# Substitutions in a minibinder against a Spirurina RBD domain-containing protein

The target was an RBD domain-containing protein from Spirurina, possibly a single domain of it.

Target sequence: MRANDLIQLQSRYPSMELDRRLEQCSTFNVEYVDEEGRIIETADKVQPLPRQKLHECLDAKLRQWGLSPEYVAFFVENSRTPLPDNCDAGYLAGHRIVVRA

Starting binder: GYREINVNFTAEFIIEDGEPKIRIDWHALSKEYDENGNVIKRLLPPKFVIVPRSAKSVIVELEPGVEIRFIILN

In silico complex, binder last:
């Protein structure tokens, strides 16, 4: 049994006022890392197109790095939870994204 | 304005100081609508907590003022 099977999520405050003062960036940075977390390749200031999915946004870079989109996972820096495969890249402005094979 | 928040999480059984615990790691994707109908998409900072295996639930902050509860089924 995986620990995830024991966890249910319950929202307490599903609606909140928007704090607009925090977001001013439109690009994100990417690192391709090895199993030890050492940086193999980087892509800085990646600019997604409107409604572009993360895997679409990075497809050319992944191919250049010799990676198959089917066999990589994307993470926010310092997170152990992978981003969804269909994640809209527009959520990622100002963040560092880690690619693991 | 209002927000739609999607939370993604991963949980692990761990041992800390000889005690069974669960580490819960999460991030959230927030889609925010302003008063003019403009849409802003943000990733909320990833975080984690460690709780005893015997815990019934834990309340965590996605960001200041925004909370959720993880319910731990035993």
């Amino acid at each position: 049994m995986r620990a995830n099977d024991l966890i249910q999520l319950q929202s307490r405050y599903p609606s909140m006022e928007l704090d607009r003062r925090l977001e001013q960036c439109s690009t994100f940075n990417v690192e391709y890392v090895d199993e030890e977390g050492r940086i193999i390749e980087t892509a800085d200031k990646v600019q997604p197109l409107p409604r572009q999915k993360l895997h679409e946004c990075l497809d050319a870079k992944l191919r250049q790095w010799g990676l198959s989109p089917e066999y990589v996972a994307f993470f926010v820096e310092n997170s152990r939870t992978p981003l969804p495969d269909n994640c809209d890249a527009g959520y990622l402005a100002g963040h560092r994204i880690v690619v693991r094979a | 304005g209002y927000r739609e928040i999607n939370v993604n999480f991963t949980a692990e059984f761990i041992i800390e100081d000889g005690e069974p615990k669960i580490r819960i790691d999460w991030h959230a994707l927030s889609k925010e609508y302003d008063e003019n109908g403009n849409v802003i998409k943000r990733l909320l900072p990833p975080k984690f907590v460690i709780v005893p295996r015997s815990a019934k639930s834990v309340i965590v902050e996605l960001e200041p003022g925004v909370e959720i509860r993880f319910i731990i089924l035993n």

All structures and outcomes here were computed, and none was measured in an assay.

## V7W, I24S, E67D and L73W

Binder V7 rested against target L9, I24 grazed I7, and E67 contacted Y13. Binder L73 formed a backbone hydrogen bond with target L6 and packed against L6 and Q8.

Together, the substitutions were predicted to be severely damaging, so the starting design remained the baseline. No reliable pose emerged. Tryptophans may have crowded the target strand, but no single substitution could be blamed.

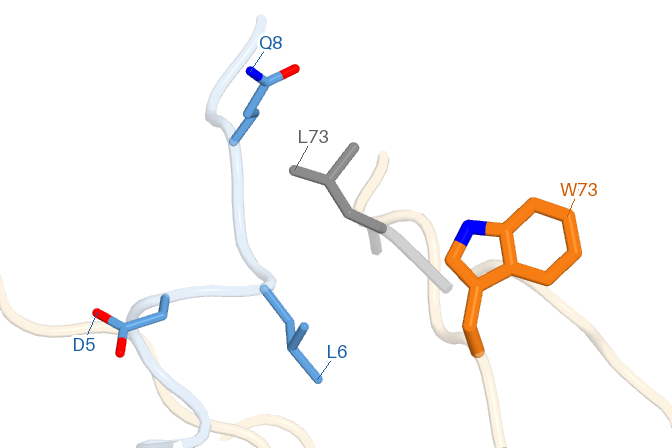
L73W is overlaid on the earlier pose near target D5, L6 and Q8, with the old side chain gray, the new one orange and target residues blue. These views use one predicted model apiece and draw its polar contacts as dashes; only those that persist from model to model count as bonds in the text.

## D25N

Binder D25 hydrogen-bonded to target S79, T81 and the R80–T81 backbone, and lay against R80.

Predicted affinity fell sharply, and the mutant could not be placed with confidence. Asparagine preserves size but removes the charge and replaces an acceptor with a donor, so this loop probably favored a carboxylate.

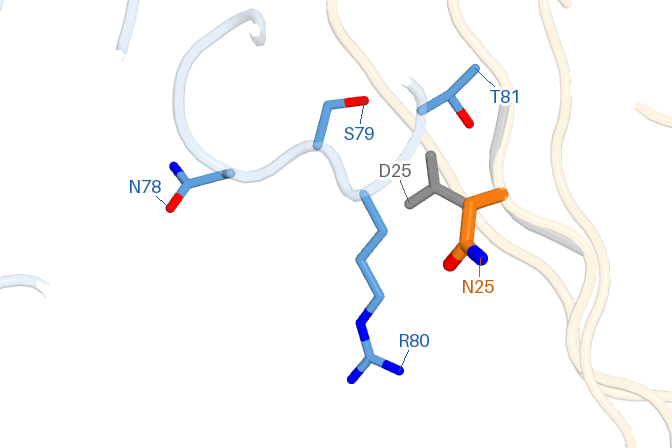
D25N is overlaid on the earlier pose beside target N78, S79, R80 and T81.

## E12Q

Binder E12 formed a salt bridge with target R80.

This substitution was expected to reduce affinity greatly, and it left the binding mode uncertain. Glutamine cannot form that ion pair. The acid may also have offset repulsion between target R80 and nearby binder R23.

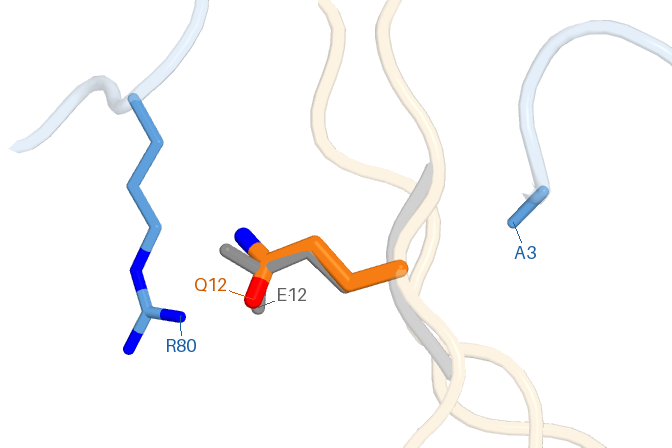
E12Q is shown on the earlier pose with target A3 and R80.

## T10S, D25Q, R69S and I71S

Binder T10 and D25 both hydrogen-bonded to target T81. Binder R69 and I71 paired through their backbones with target Q10 and Q8, while packing against R12 and Q8/Q10, respectively.

The set was predicted to weaken binding drastically and gave no dependable pose. Neutralizing D25 might have sufficed, although the serines also offered less packing surface.

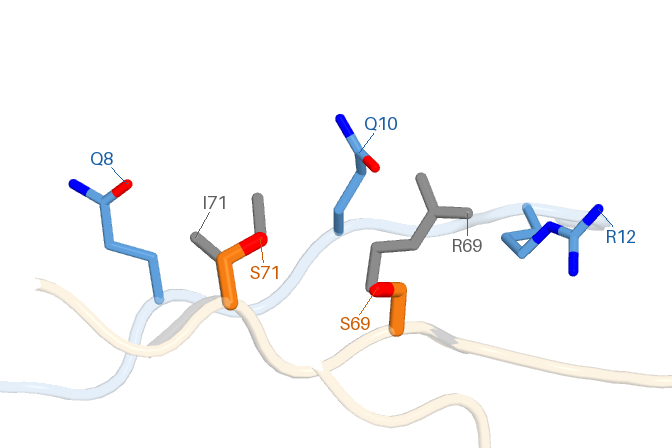
I71S and R69S are superimposed on the earlier pose near target Q8, Q10 and R12.

## L29E, E67R, I68A and R69V

Binder L29 packed against target P84 and Y91. Binder E67 touched target Y13, I68 skimmed the L9–R12 stretch, and R69 hydrogen-bonded to Q10.

Predicted affinity dropped steeply, with no trustworthy complex to inspect. Placing a charge against proline and tyrosine rings was one plausible cost among several.

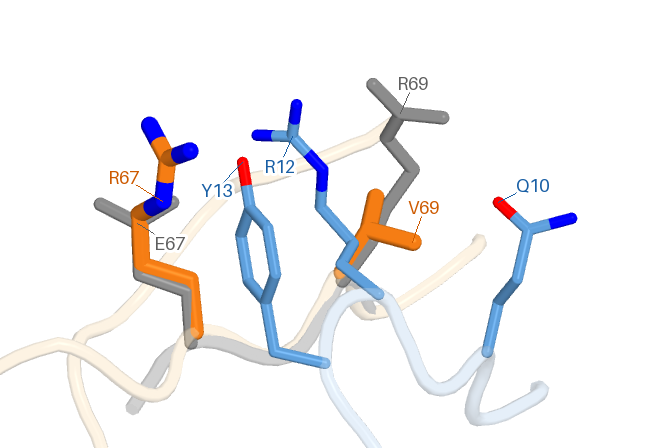
R69V and E67R are placed on the earlier pose beside target Q10, R12 and Y13.

## Y2E

Binder Y2 had no persistent contact with the target.

The substitution was predicted to be tolerated, without displacing the baseline. Glutamate made no steady contact either, which probably explained the indifference, although binder R69 gained packing against target Q10.

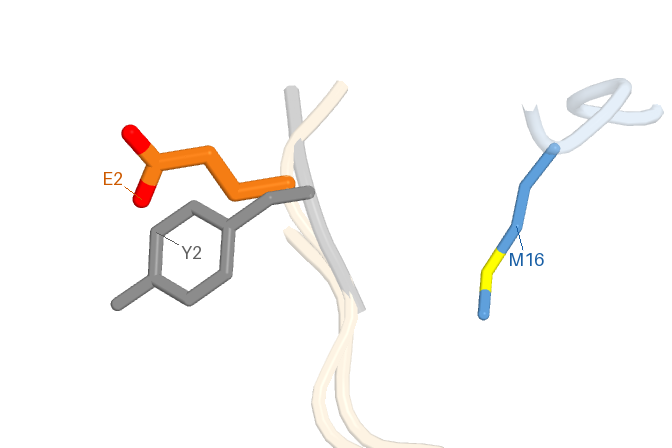
Y2E is shown with target M16.

## F13Q, D25S, L43F and P46E

Binder F13 packed against target R2, A3 and L6, while D25 engaged the S79–T81 loop. Binder L43 contacted target V76 and H95, and P46 touched V76 and S79.

This combination was expected to reduce affinity severely and produced no credible pose. It removed the D25 carboxylate and altered several nonpolar contacts, so the causes could not be separated.

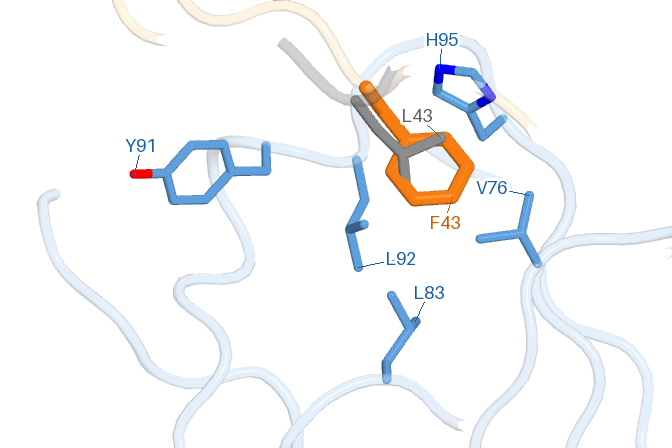
L43F is overlaid on the earlier pose among target V76, L83, Y91, L92 and H95.

## H27Y

Binder H27 lay against target T81 and L83.

Predicted affinity rose, and this mutant became the baseline. Tyrosine kept those contacts, added packing against target P82 and hydrogen-bonded to its backbone. The longer, hydroxyl-tipped side chain probably fitted the loop better. Elsewhere, binder E67 traded its contact with target Y13 for a backbone hydrogen bond with R12.

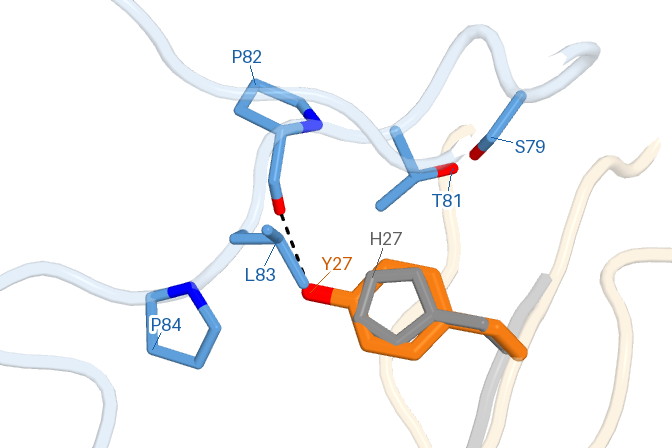
H27Y is shown beside target S79, T81, P82, L83 and P84.

## R42N

Binder R42 only brushed target Y91.

Predicted affinity hardly moved, and the substitution was not kept. Asparagine remained just as peripheral, suggesting that arginine contributed little. New contacts elsewhere, binder K31 with target Y91 and an E67 salt bridge to target R12, brought no clear benefit.

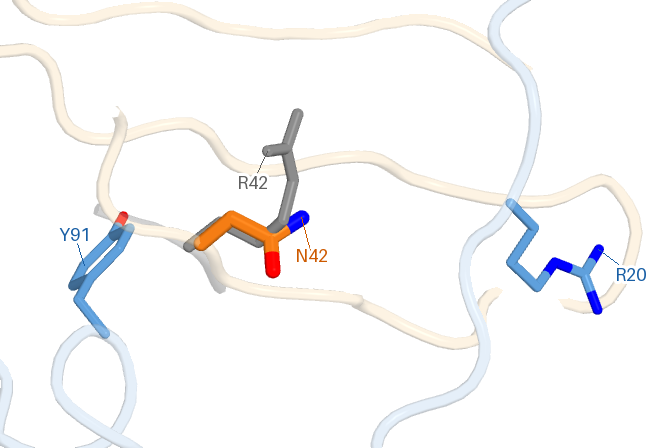
R42N is shown with target R20 and Y91.

## D25W, E32D, K41N and E67F

In this baseline, binder D25 contacted target R80 and T81, and E67 paired with the R12 backbone. Binder E32 and K41 formed salt bridges with target R20 and D88, respectively.

The mutant was predicted to weaken binding greatly, and its placement was unreliable. Losing the charges at binder positions 25 and 41 could have contributed, as could shortening E32.

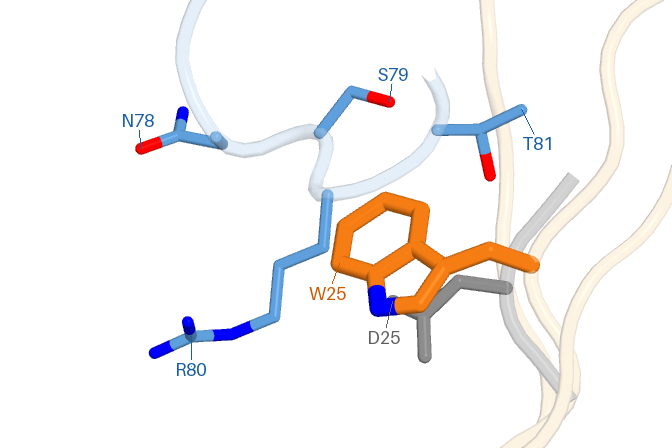
D25W is shown near target N78, S79, R80 and T81.

## L29M

Binder L29 sat against target P84 and Y91.

Methionine was predicted to be tolerated, and the baseline kept leucine. The same contacts persisted, presumably because both side chains offer similar nonpolar bulk.

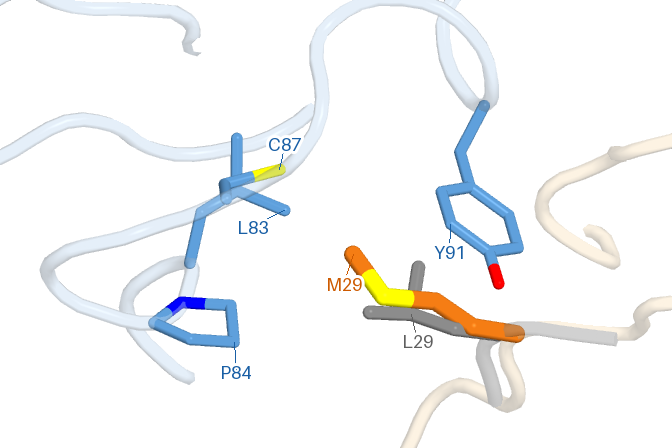
L29M is shown among target L83, P84, C87 and Y91.

## S30V

Binder S30 made only glancing contact with target Y91.

The substitution was predicted to be advantageous and joined H27Y in the baseline. Valine touched Y91 just as lightly, so contacts did not explain the gain. Its preference for β-strands may have steadied the binder.

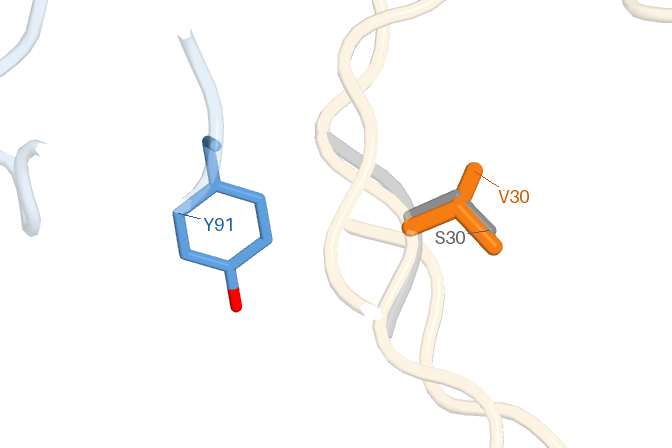
S30V is shown beside target Y91.

## N8Y, A11Y, R42S and P64M

Binder N8 grazed target T81 and P84, while A11 packed against A3, N4 and I7 and hydrogen-bonded to N4 through its backbone. Binder R42 brushed target Y91, and P64 had no steady partner.

The set was expected to enhance affinity, and all four substitutions were carried forward. The pose shifted. Binder Y8 packed against target L6 and P84, Y11 only grazed R2, S42 stayed marginal, and M64 made no lasting contact.

Binder G1 and R3 gained backbone hydrogen bonds with target Y13 and S11, while the V7–L9, F9–N4 and F13–A3 binder–target contacts disappeared. The new strand pairing may have driven the gain, but no individual substitution could be credited.

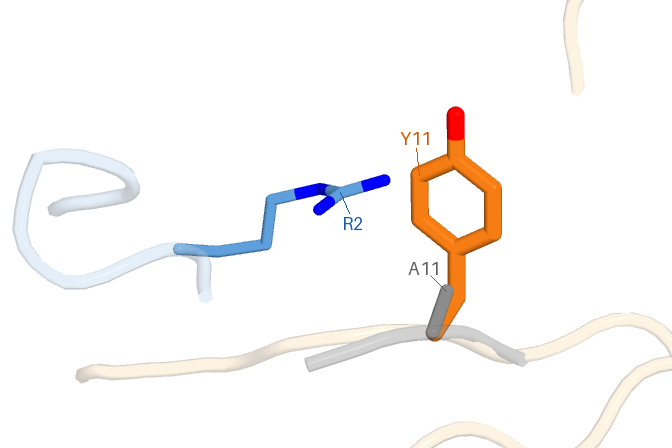
A11Y is shown near target R2, with the old binder overlaid on the new pose.

## I5L

Binder I5 paired with target L9 through its backbone.

Predicted affinity stayed about level, so isoleucine was retained. Leucine preserved the pairing, which does not directly involve the side chain. Binder E4 and T10 gained contacts with target Q10 and A3, perhaps offsetting those lost by binder G1, I40 and L43.

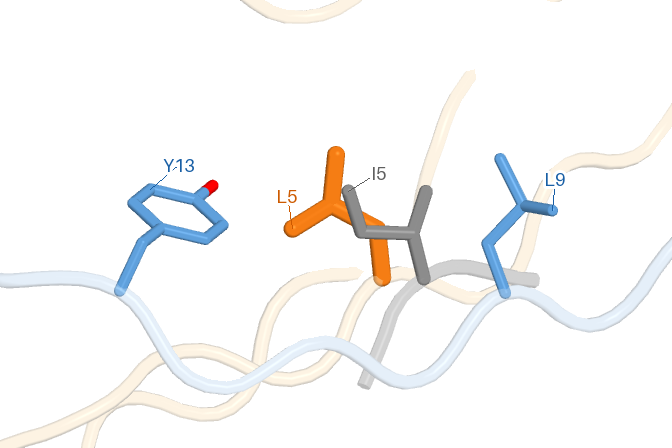
I5L is shown with target L9 and Y13.

## L43Q

Binder L43 packed against target V76 and H95 and shared a backbone hydrogen bond with Y91.

Glutamine was predicted to be highly damaging and was discarded. Only its H95 contact remained, and the pose shifted, breaking the pairing of binder G1 and R3 with the target strand. A polar amide probably suited the surface around target V76 poorly.

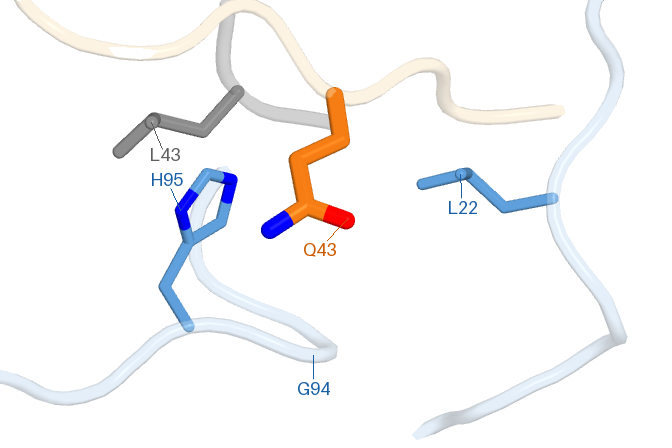
L43Q is shown near target L22, G94 and H95, with the old binder overlaid on the new pose.

## I5L, Y27A, D34R and K41R

Binder I5 paired with target L9, Y27 covered T81–L83, D34 touched L18, and K41 formed a salt bridge with D88.

Predicted affinity plunged, and no convincing pose was found. I5L had been tolerated alone, so suspicion fell on the others. Alanine removed the tyrosine ring and hydroxyl, while R34 may have repelled target R20 and R21.

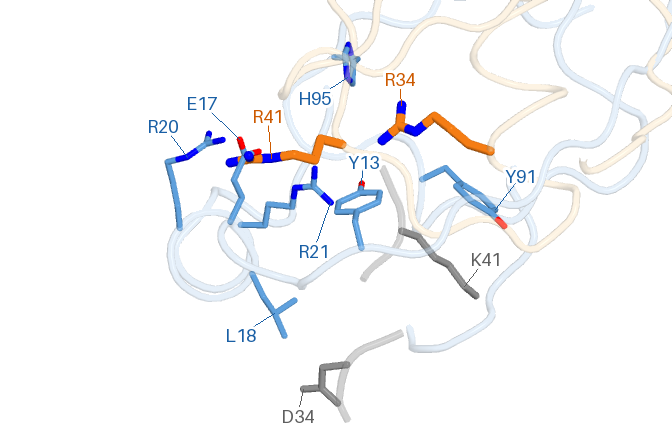
K41R and D34R are overlaid on the earlier pose with target Y13, E17, L18, R20, R21, Y91 and H95.

## L29A

Binder L29 still spanned target P84 and Y91.

Alanine was predicted to weaken binding and was not adopted. It retained Y91 but lost P84, and binder L43 lost target V76. Minor gains by binder K41 and L43 did not compensate. Given the tolerance for methionine, alanine was probably too short.

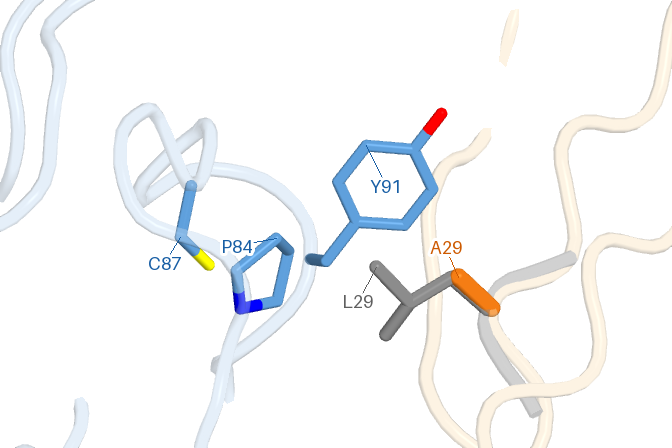
L29A is shown beside target P84, C87 and Y91.

## What the predictions favored

The best design carried N8Y, A11Y, H27Y, S30V, R42S and P64M. Its predicted affinity was far above that of the starting binder, and its interface was modelled with confidence.

Final binder: GYREINVYFTYEFIIEDGEPKIRIDWYALVKEYDENGNVIKSLLPPKFVIVPRSAKSVIVELEMGVEIRFIILN

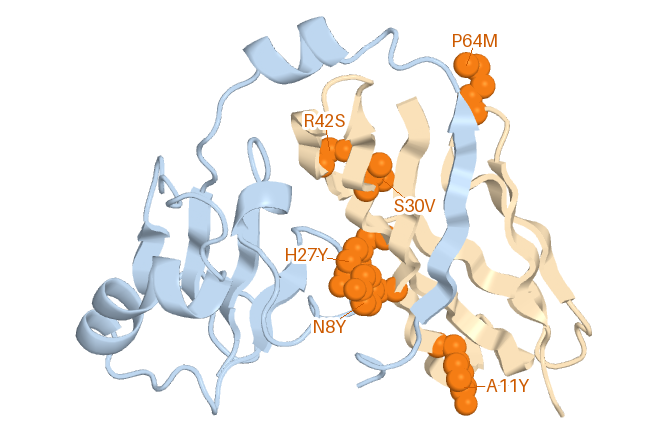
The final complex shows the target in pale blue and the binder in pale orange, with substituted side chains as orange spheres.

The predictions favored a binder strand paired along target D5–Y13, here through the backbones of binder residues 1, 3, 5, 7 and 9. Beside it, the target loop around R80 favored acids at binder positions 12 and 25, where even the corresponding amides were very costly. Tyrosine at binder position 27 suited target T81–L83, supplying both packing and a hydrogen bond.

Target P84 and Y91 favored a sizeable nonpolar residue, leucine or methionine, at binder position 29, and target V76 and H95 favored leucine over glutamine at 43. Valine was preferred at 30 despite little contact. Binder T10 and K41 also engaged target T81 and D88, but were never varied alone.

The changes to avoid, according to these predictions, were neutralizing binder E12 or D25, shrinking L29 and making L43 polar.